Designing a minibinder against an SLH domain-containing protein

The starting design is a 68-residue minibinder with three helices. It lays the second and third against a largely helical site on its target, an SLH domain-containing protein from Atopobiaceae.

Target sequence: MSGYEDGSFGPSKSLARAELAQMLYNRAGNPATNPSDVEKYFSDCDSELFYAKAVAWCAKNGYMRGYDNGKFGPTDVMTREQLAMVLWRMDGSPKVTQDLSSYPDASSISSNMVDAMKWAVKKGAIKGVESNGAKKLDPQGKLERSQAATIFMRLYA

Starting design: QDDDDDDDDERLRRAFRRAARRRGFTVTEREEEAFVEFLKAVREINDAELDPPQIRFLARLGTAFFRA

Structure prediction before any mutation:
Amino acid sequence: MSGYEDGSFGPSKSLARAELAQMLYNRAGNPATNPSDVEKYFSDCDSELFYAKAVAWCAKNGYMRGYDNGKFGPTDVMTREQLAMVLWRMDGSPKVTQDLSSYPDASSISSNMVDAMKWAVKKGAIKGVESNGAKKLDPQGKLERSQAATIFMRLYA
Amino acid sequence: QDDDDDDDDERLRRAFRRAARRRGFTVTEREEEAFVEFLKAVREINDAELDPPQIRFLARLGTAFFRA
Repeated sequence: MSGYEDGSFGPSKSLARAELAQMLYNRAGNPATNPSDVEKYFSDCDSELFYAKAVAWCAKNGYMRGYDNGKFGPTDVMTREQLAMVLWRMDGSPKVTQDLSSYPDASSISSNMVDAMKWAVKKGAIKGVESNGAKKLDPQGKLERSQAATIFMRLYA
Repeated sequence: QDDDDDDDDERLRRAFRRAARRRGFTVTEREEEAFVEFLKAVREINDAELDPPQIRFLARLGTAFFRA
């Protein structure tokens, strides 16, 4: 994980999709992976860039599958529900019972990510954010590095 | 200055230095300051104190932001 764009470490900086892939790859112990495979999975990835092994590894295991158009979006900013989806897949995509109706923005969760969000809330990884006196899931919220680190800490520390 | 607030920041800096050393590099004072700010942001999001295992986890995670 290199690439401070302005030479500083910023807790409010967004987390790019390729950066998440690299963090997950590092945590898994950098499993042997052919970086050229990344170009077989995604038309917008480059086997010579830092993320190549990590993105290829995530794709091979089904943890990060990219968009319907064959692109990965290596510099796209992660959202909170997208992170929940990735982590849920890494846990084996378990089905859980979790009521989300107490969150006023639960209806804004993408329909294909509801199971992942239920899982993340049940695991205590996502506890909601205070907004104007209410706790919201903020599923479409762009993920900051400190927010991602908090979710990782709750699951894996 | 060695008051109690500075002791807390120094504990966080020490955890980060230790994690970086385990990965084979040293960190600058600026990088330590950035880590302290990062950890304080996590504390605020978490809305709870962080225990020593959580701090060690975050220190290791933080080294990934400086060195891939």

On the binder's second helix, F38, V42, I45 and N46 run along the target helix spanning R145 to R154. On its third, F57, L58, L61 and F65 cover a mostly hydrophobic target surface that includes M23, A149, F152 and M153.

Every structure and effect on binding described here comes from computation, not experiment. Each mutant is made from, and compared with, the best design so far, called the working design. Mutations always refer to the binder.

Problem. Binder N46 rests on target M153 and hydrogen-bonds to R154. How does N46T alter the way the binder recognises the target?

Solution. Predicted recognition is about unchanged, and the starting design stays. Threonine only grazes target T150, M153 and R154, and the hydrogen bond disappears, suggesting that this bond contributes little here.

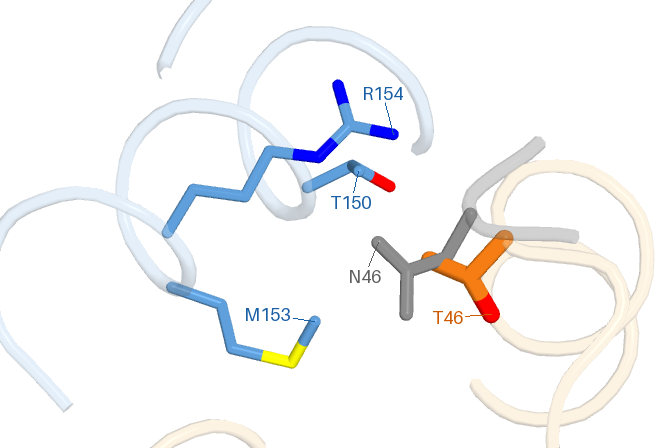
N46T, with the old side chain in gray, the new one in orange, and target T150, M153 and R154 in blue. In every panel, a dashed line is a polar contact in that particular model; the text goes by what most predictions agree on, which may be fewer bonds.

Problem. Binder A41, on the second helix, touches target P11. Is the effect of A41R on affinity positive, negative, or null?

Solution. Positive, by prediction, and this mutant becomes the working design. Arginine still touches target P11, reaches S146 and forms a salt bridge with E144. Its length and positive charge probably engage an acidic group beyond alanine's reach.

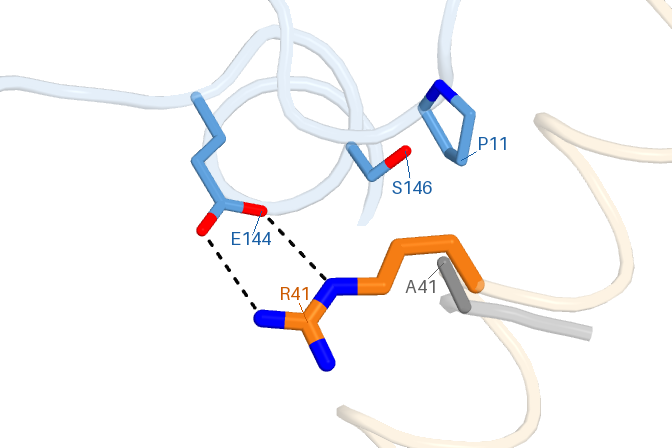
A41R beside target P11, E144 and S146.

Problem. Binder R23 grazes target N26, R30 lies against target Y4, and Q54 meets target M153. Does R23Q+R30V+Q54W disrupt association with the target?

Solution. Yes, predicted association is severely disrupted. Q23 still grazes N26 and tryptophan adds target A157, but V30 leaves Y4. Binder N46 and F57 both lose target M153, so the bulky ring may displace its neighbours, though its effect is not isolated.

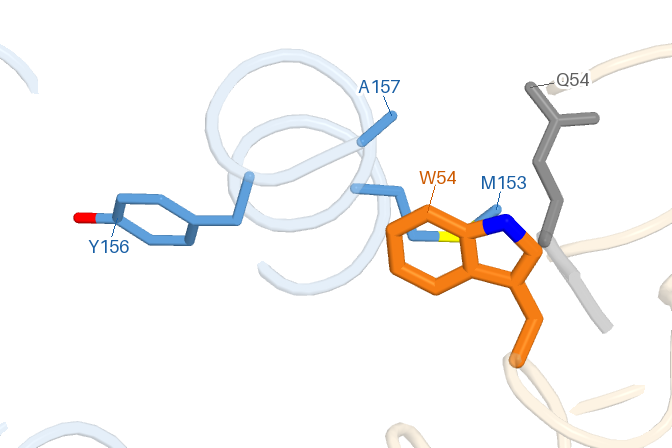
Q54W with target M153, Y156 and A157.

Problem. Binder I45 sits against target S146, Q147 and T150. Is I45Q expected to be affinity-enhancing or affinity-reducing?

Solution. It is expected to be reducing, although glutamine hydrogen-bonds to target S146 and T150. Those bonds may not repay the cost of stripping water from an amide and giving up isoleucine's nonpolar packing.

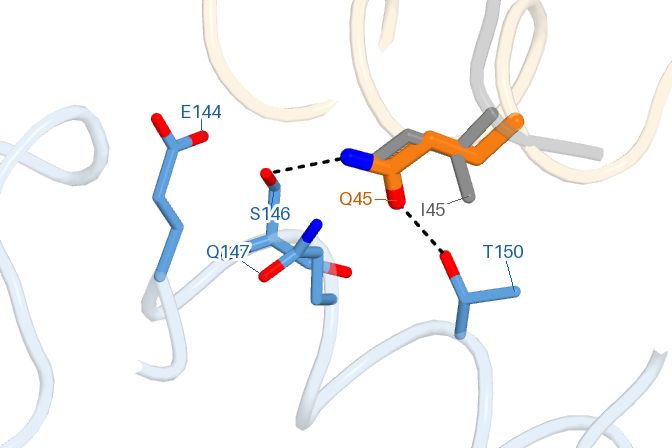
I45Q among target E144, S146, Q147 and T150.

Problem. Binder A34 touches target F9, N46 engages target M153 and R154, and L61 nestles among target M23, A149 and F152. How does A34K+N46Q+L61K alter recognition?

Solution. Predicted recognition worsens greatly. Q46 preserves asparagine's contacts, but K34 loses F9 and K61 merely brushes target R27. The likely trouble is placing charged lysines against hydrophobic surfaces, though their shares cannot be separated.

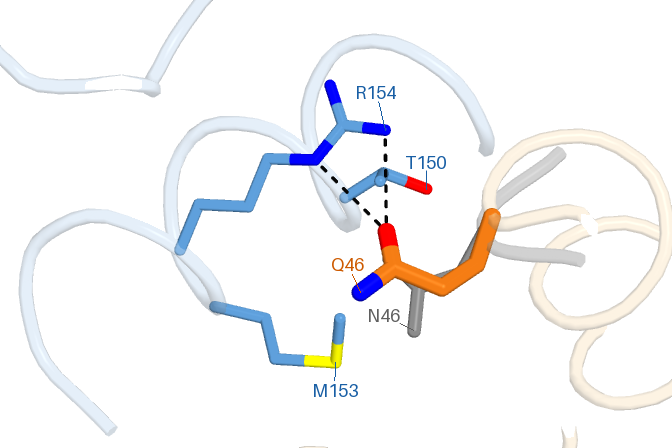
N46Q near target T150, M153 and R154.

Problem. Binder V42 and I45 both touch target S146, and I45 also meets Q147 and T150. Is the effect of V42Q+I45Q on affinity positive, negative, or null?

Solution. Strongly negative in the prediction, which finds no reliable bound arrangement and so no contacts to interpret. I45Q is unfavorable alone, and a second polar residue on that helical face probably compounds the damage.

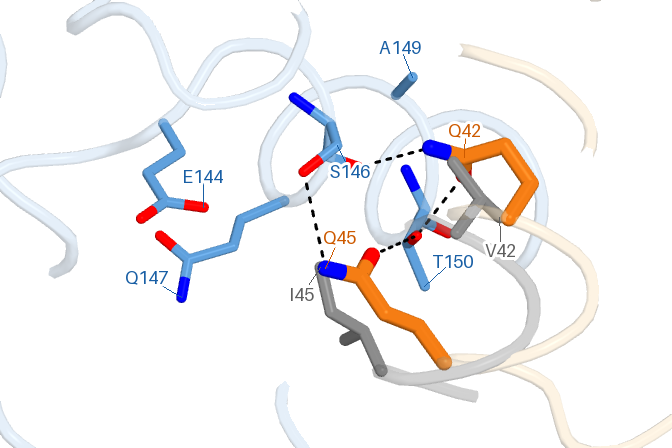
V42Q+I45Q with target E144, S146, Q147, A149 and T150.

Problem. Binder F38 lies on target S146 and A149, while N46 engages target M153 and R154. Does F38L+N46H disrupt association?

Solution. No, association is predicted to be promoted, and both mutations join the working design. Leucine keeps S146, and histidine keeps M153 and the hydrogen bond to R154. Binder V42 gains target T150 and M153, and binder F65 gains target A149, so the pair may help both helices settle.

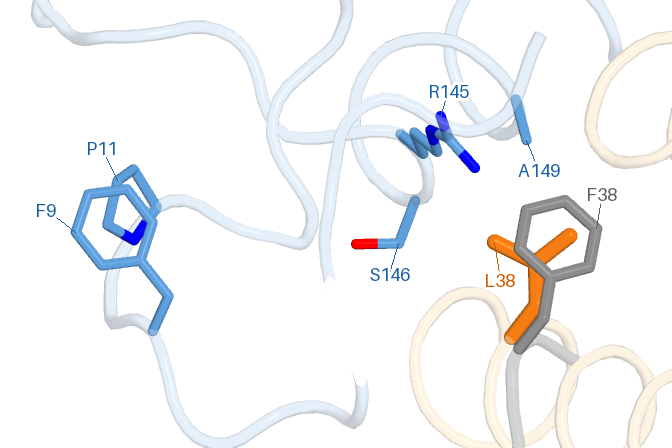
F38L amid target F9, P11, R145, S146 and A149.

Problem. Binder L38 touches target S146, L58 covers target A149 and M153, and F66 has no lasting contact. Is L38V+L58A+F66L expected to enhance or reduce affinity?

Solution. It is expected to reduce it sharply. V38 shifts to target P11 and L66 finds target F9, but A58 loses both partners. A gap left by the leucine at 58 is a plausible cause, although untested alone.

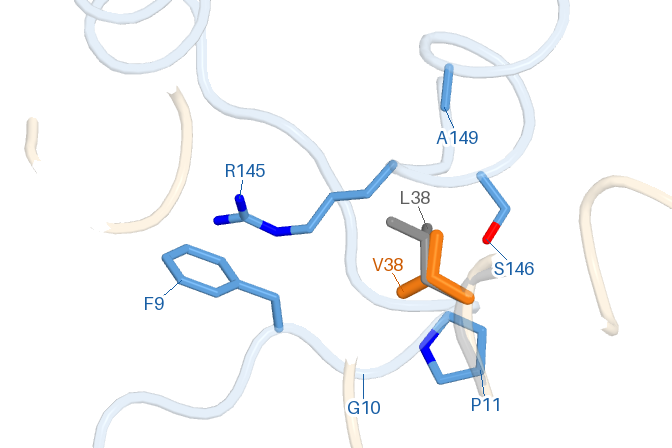
L38V with target F9, G10, P11, R145, S146 and A149.

Problem. Binder R41 pairs with target E144 and touches S146, while H46 rests on target M153 and hydrogen-bonds to R154. How does R41N+H46Q alter recognition?

Solution. Predicted recognition worsens greatly, and the binder cannot be placed with confidence. Asparagine lacks the charge and reach for the salt bridge, which may explain the loss, but H46Q could contribute too.

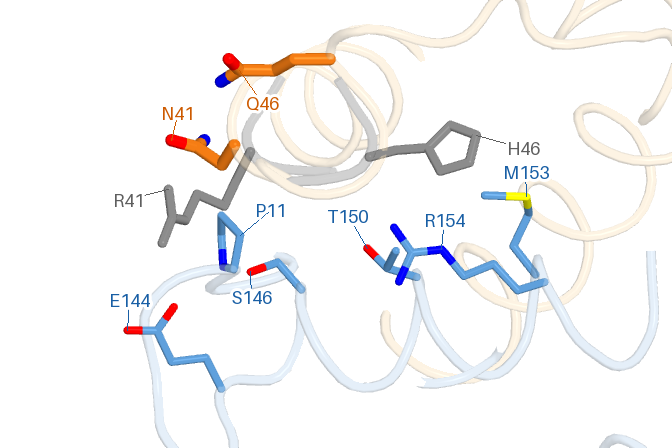
R41N+H46Q with target P11, E144, S146, T150, M153 and R154.

Problem. Binder R41 meets target E144 and S146, and F57 spans target F152, M153, Y156 and A157. Is the effect of R41A+F57Y on affinity positive, negative, or null?

Solution. The computed effect is negative. Tyrosine retains all of phenylalanine's partners, whereas A41 touches only target P11. The lost salt bridge is the likelier cause, given the earlier gain from A41R.

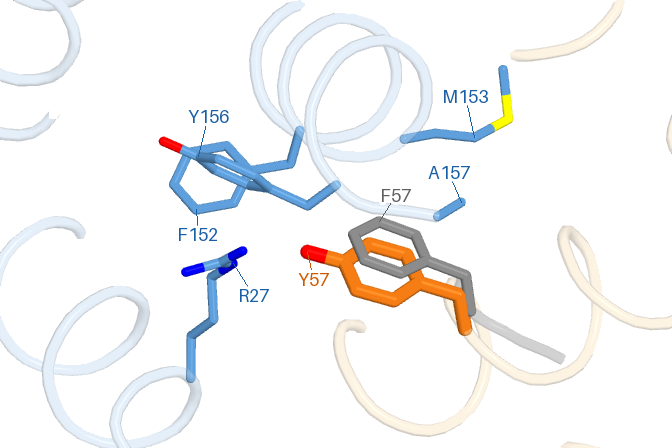
F57Y against target R27, F152, M153, Y156 and A157.

Problem. Binder P53 and F66, on the third helix, make no stable contact, and the terminal A68 touches target F50. Does P53R+F66L+A68L disrupt association?

Solution. No, predicted association improves, and all three mutations enter the working design. R53 reaches target A157, L66 meets target F9, and L68 lies across target E19, Q22 and M23. Together they probably secure both ends of the helix.

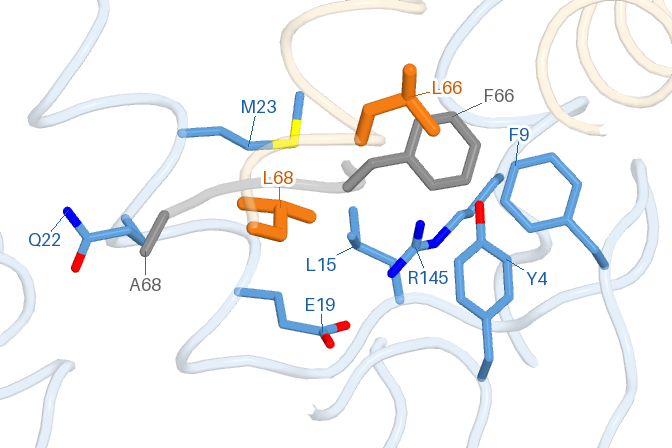
F66L+A68L with target Y4, F9, L15, E19, Q22, M23 and R145.

Problem. Binder T26, in a loop, has no lasting partner, while F57 covers target F152, M153, Y156 and A157. Is T26V+F57V expected to enhance or reduce affinity?

Solution. A reduction is expected. V26 also finds no partner, and V57 keeps only Y156 and A157. Valine seems too short to replace the ring.

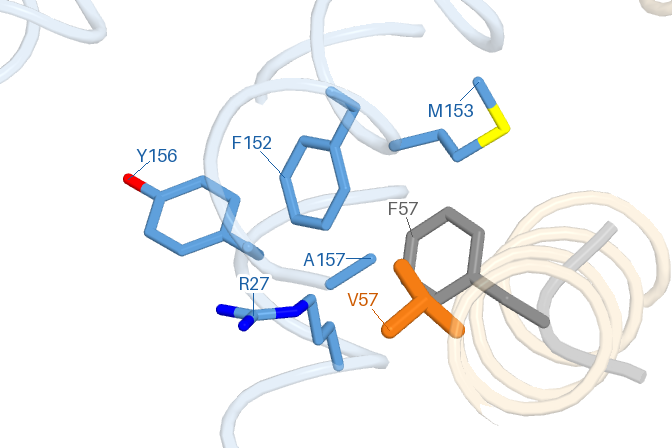
F57V near target R27, F152, M153, Y156 and A157.

Problem. Binder F57 spans that same target patch, F152, M153, Y156 and A157. How does F57V alone alter recognition?

Solution. Predicted recognition worsens. Valine again loses F152 and M153, and a new hydrogen bond from binder R23 to the backbone of target N26 apparently cannot compensate. The mutation at 57 therefore suffices without T26V.

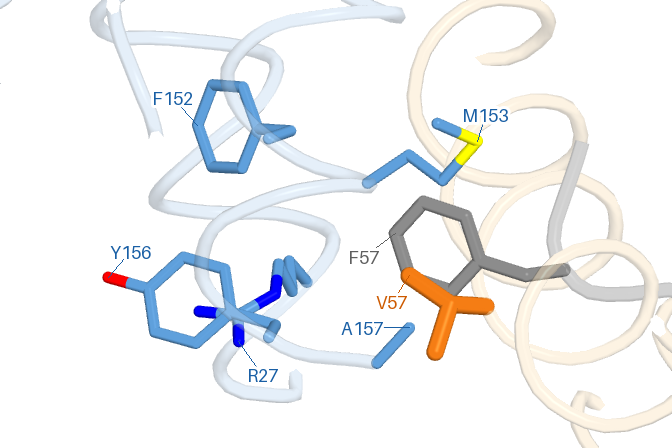
F57V with target R27, F152, M153, Y156 and A157 around it.

Problem. Binder A34 rests on target F9, and A64 skims target M23. Is the effect of A34G+A64L on affinity positive, negative, or null?

Solution. Roughly null, as computed, so neither mutation is kept. Glycine only brushes F9, and leucine lightly meets target M23 and N26. Both positions appear peripheral, although a small loss and gain could cancel.

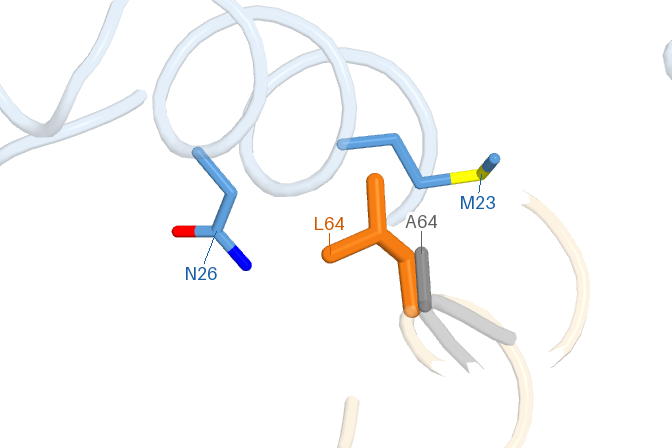
A64L beside target M23 and N26.

Problem. Binder A34 touches target F9, Q54 touches target M153, and L68 covers target E19, Q22 and M23. Does A34L+Q54H+L68A disrupt association?

Solution. Yes, the model predicts disruption. H54 keeps M153, but L34 leaves F9 to graze target G10, and A68 scarcely reaches Q22. Lost packing at 68, a poor fit at 34, or both may be responsible.

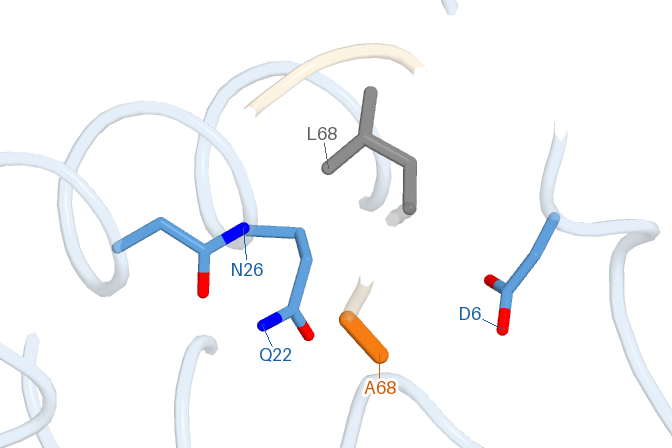
L68A, with the old binder laid onto the new pose, near target D6, Q22 and N26.

Problem. Binder D2 has no stable contact, Q54 meets target M153, and F65 lies on target M23, R145 and A149. Is D2L+Q54E+F65L expected to enhance or reduce affinity?

Solution. It is expected to do neither, and the working design stands. L2 stays uninvolved, E54 keeps M153, and L65 touches target F9 and M23. Leucine seems to trade one set of packing contacts for another.

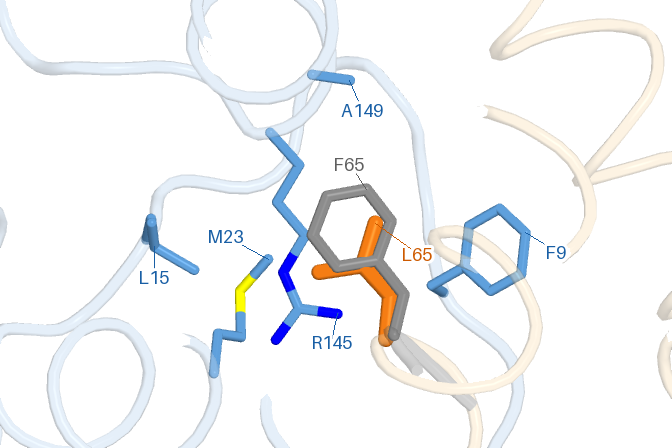
F65L among target F9, L15, M23, R145 and A149.

Problem. Binder R30 now has no lasting partner, and Q54 rests on target M153. How does R30E+Q54E alter recognition?

Solution. Predicted recognition is essentially unchanged, and the mutant is set aside. E30 remains free of the target, and E54 still meets M153. Charge seems to matter little at these positions.

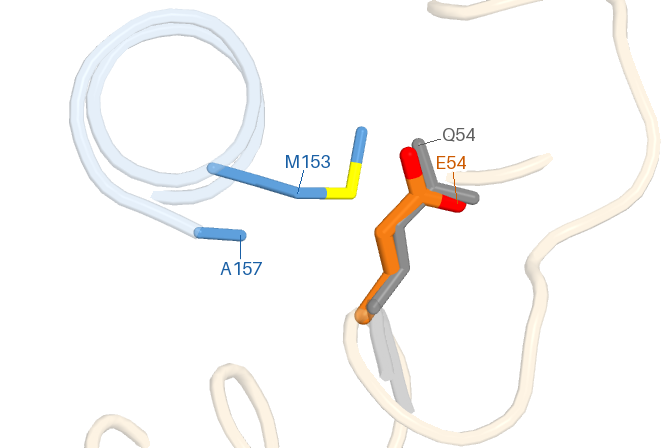
Q54E beside target M153 and A157.

Problem. Binder V27 lacks a stable contact, Q54 touches target M153, and L61 meets target M23, A149 and F152. Is the effect of V27A+Q54E+L61I on affinity positive, negative, or null?

Solution. About null by prediction, so nothing is carried forward. A27 stays uninvolved and E54 keeps M153. Isoleucine loses F152 but holds M23 and A149, probably preserving enough of the hydrophobic packing that lysine gives up.

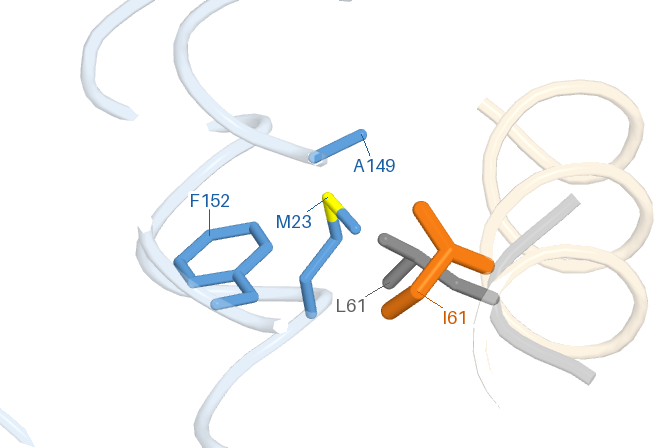
L61I against target M23, A149 and F152.

Problem. Binder I45 lies on target S146, Q147 and T150, and F57 covers target F152, M153, Y156 and A157. Does I45H+F57I disrupt association?

Solution. Yes, predicted association weakens. Histidine keeps the old partners and hydrogen-bonds to S146, while I57 retains only A157. Losing the ring is a likely cause, as with F57V, and polarity at 45 may add to it.

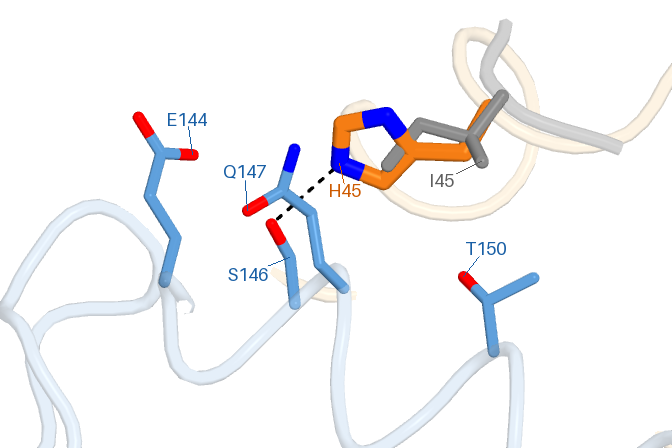
I45H with target E144, S146, Q147 and T150.

The best design overall carries F38L+A41R+N46H+P53R+F66L+A68L. It is predicted to bind far better than the start, with a confidently modelled interface.

Final design: QDDDDDDDDERLRRAFRRAARRRGFTVTEREEEAFVELLKRVREIHDAELDPRQIRFLARLGTAFLRL

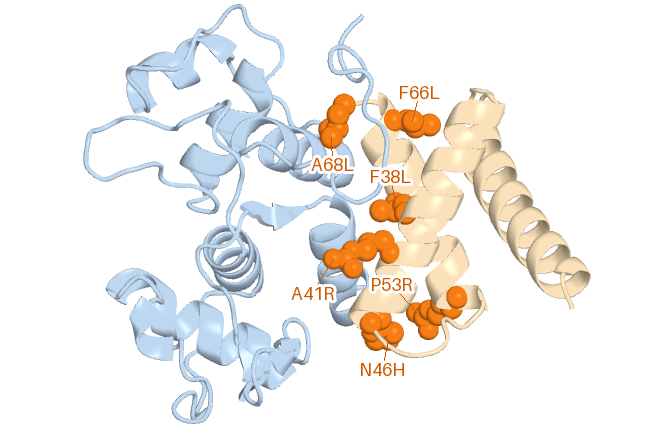
The final complex, with the target pale blue, the binder pale orange and side chains that differ from the start as orange spheres.

Against this target, the predictions favor a hydrophobic face on the binder's third helix. They prefer an aromatic ring at 57 over target F152, M153 and Y156, with leucine at 58, leucine or isoleucine at 61, and phenylalanine or leucine at 65. Binder R53, L66 and L68, favored as a group, extend this face toward target A157, F9 and the E19 to M23 stretch.

On the second helix, the predictions favor nonpolar V42 and I45, the pairing of L38 with H46, and arginine at 41. That arginine can reach target E144, although the final model shows it only against P11.

The predictions argue against shrinking 57 to valine or putting glutamine at 45, even for extra hydrogen bonds. Less directly, combined mutants warn against removing R41, trimming L58 or L68 to alanine, placing lysine at 34 or 61, and putting tryptophan at 54.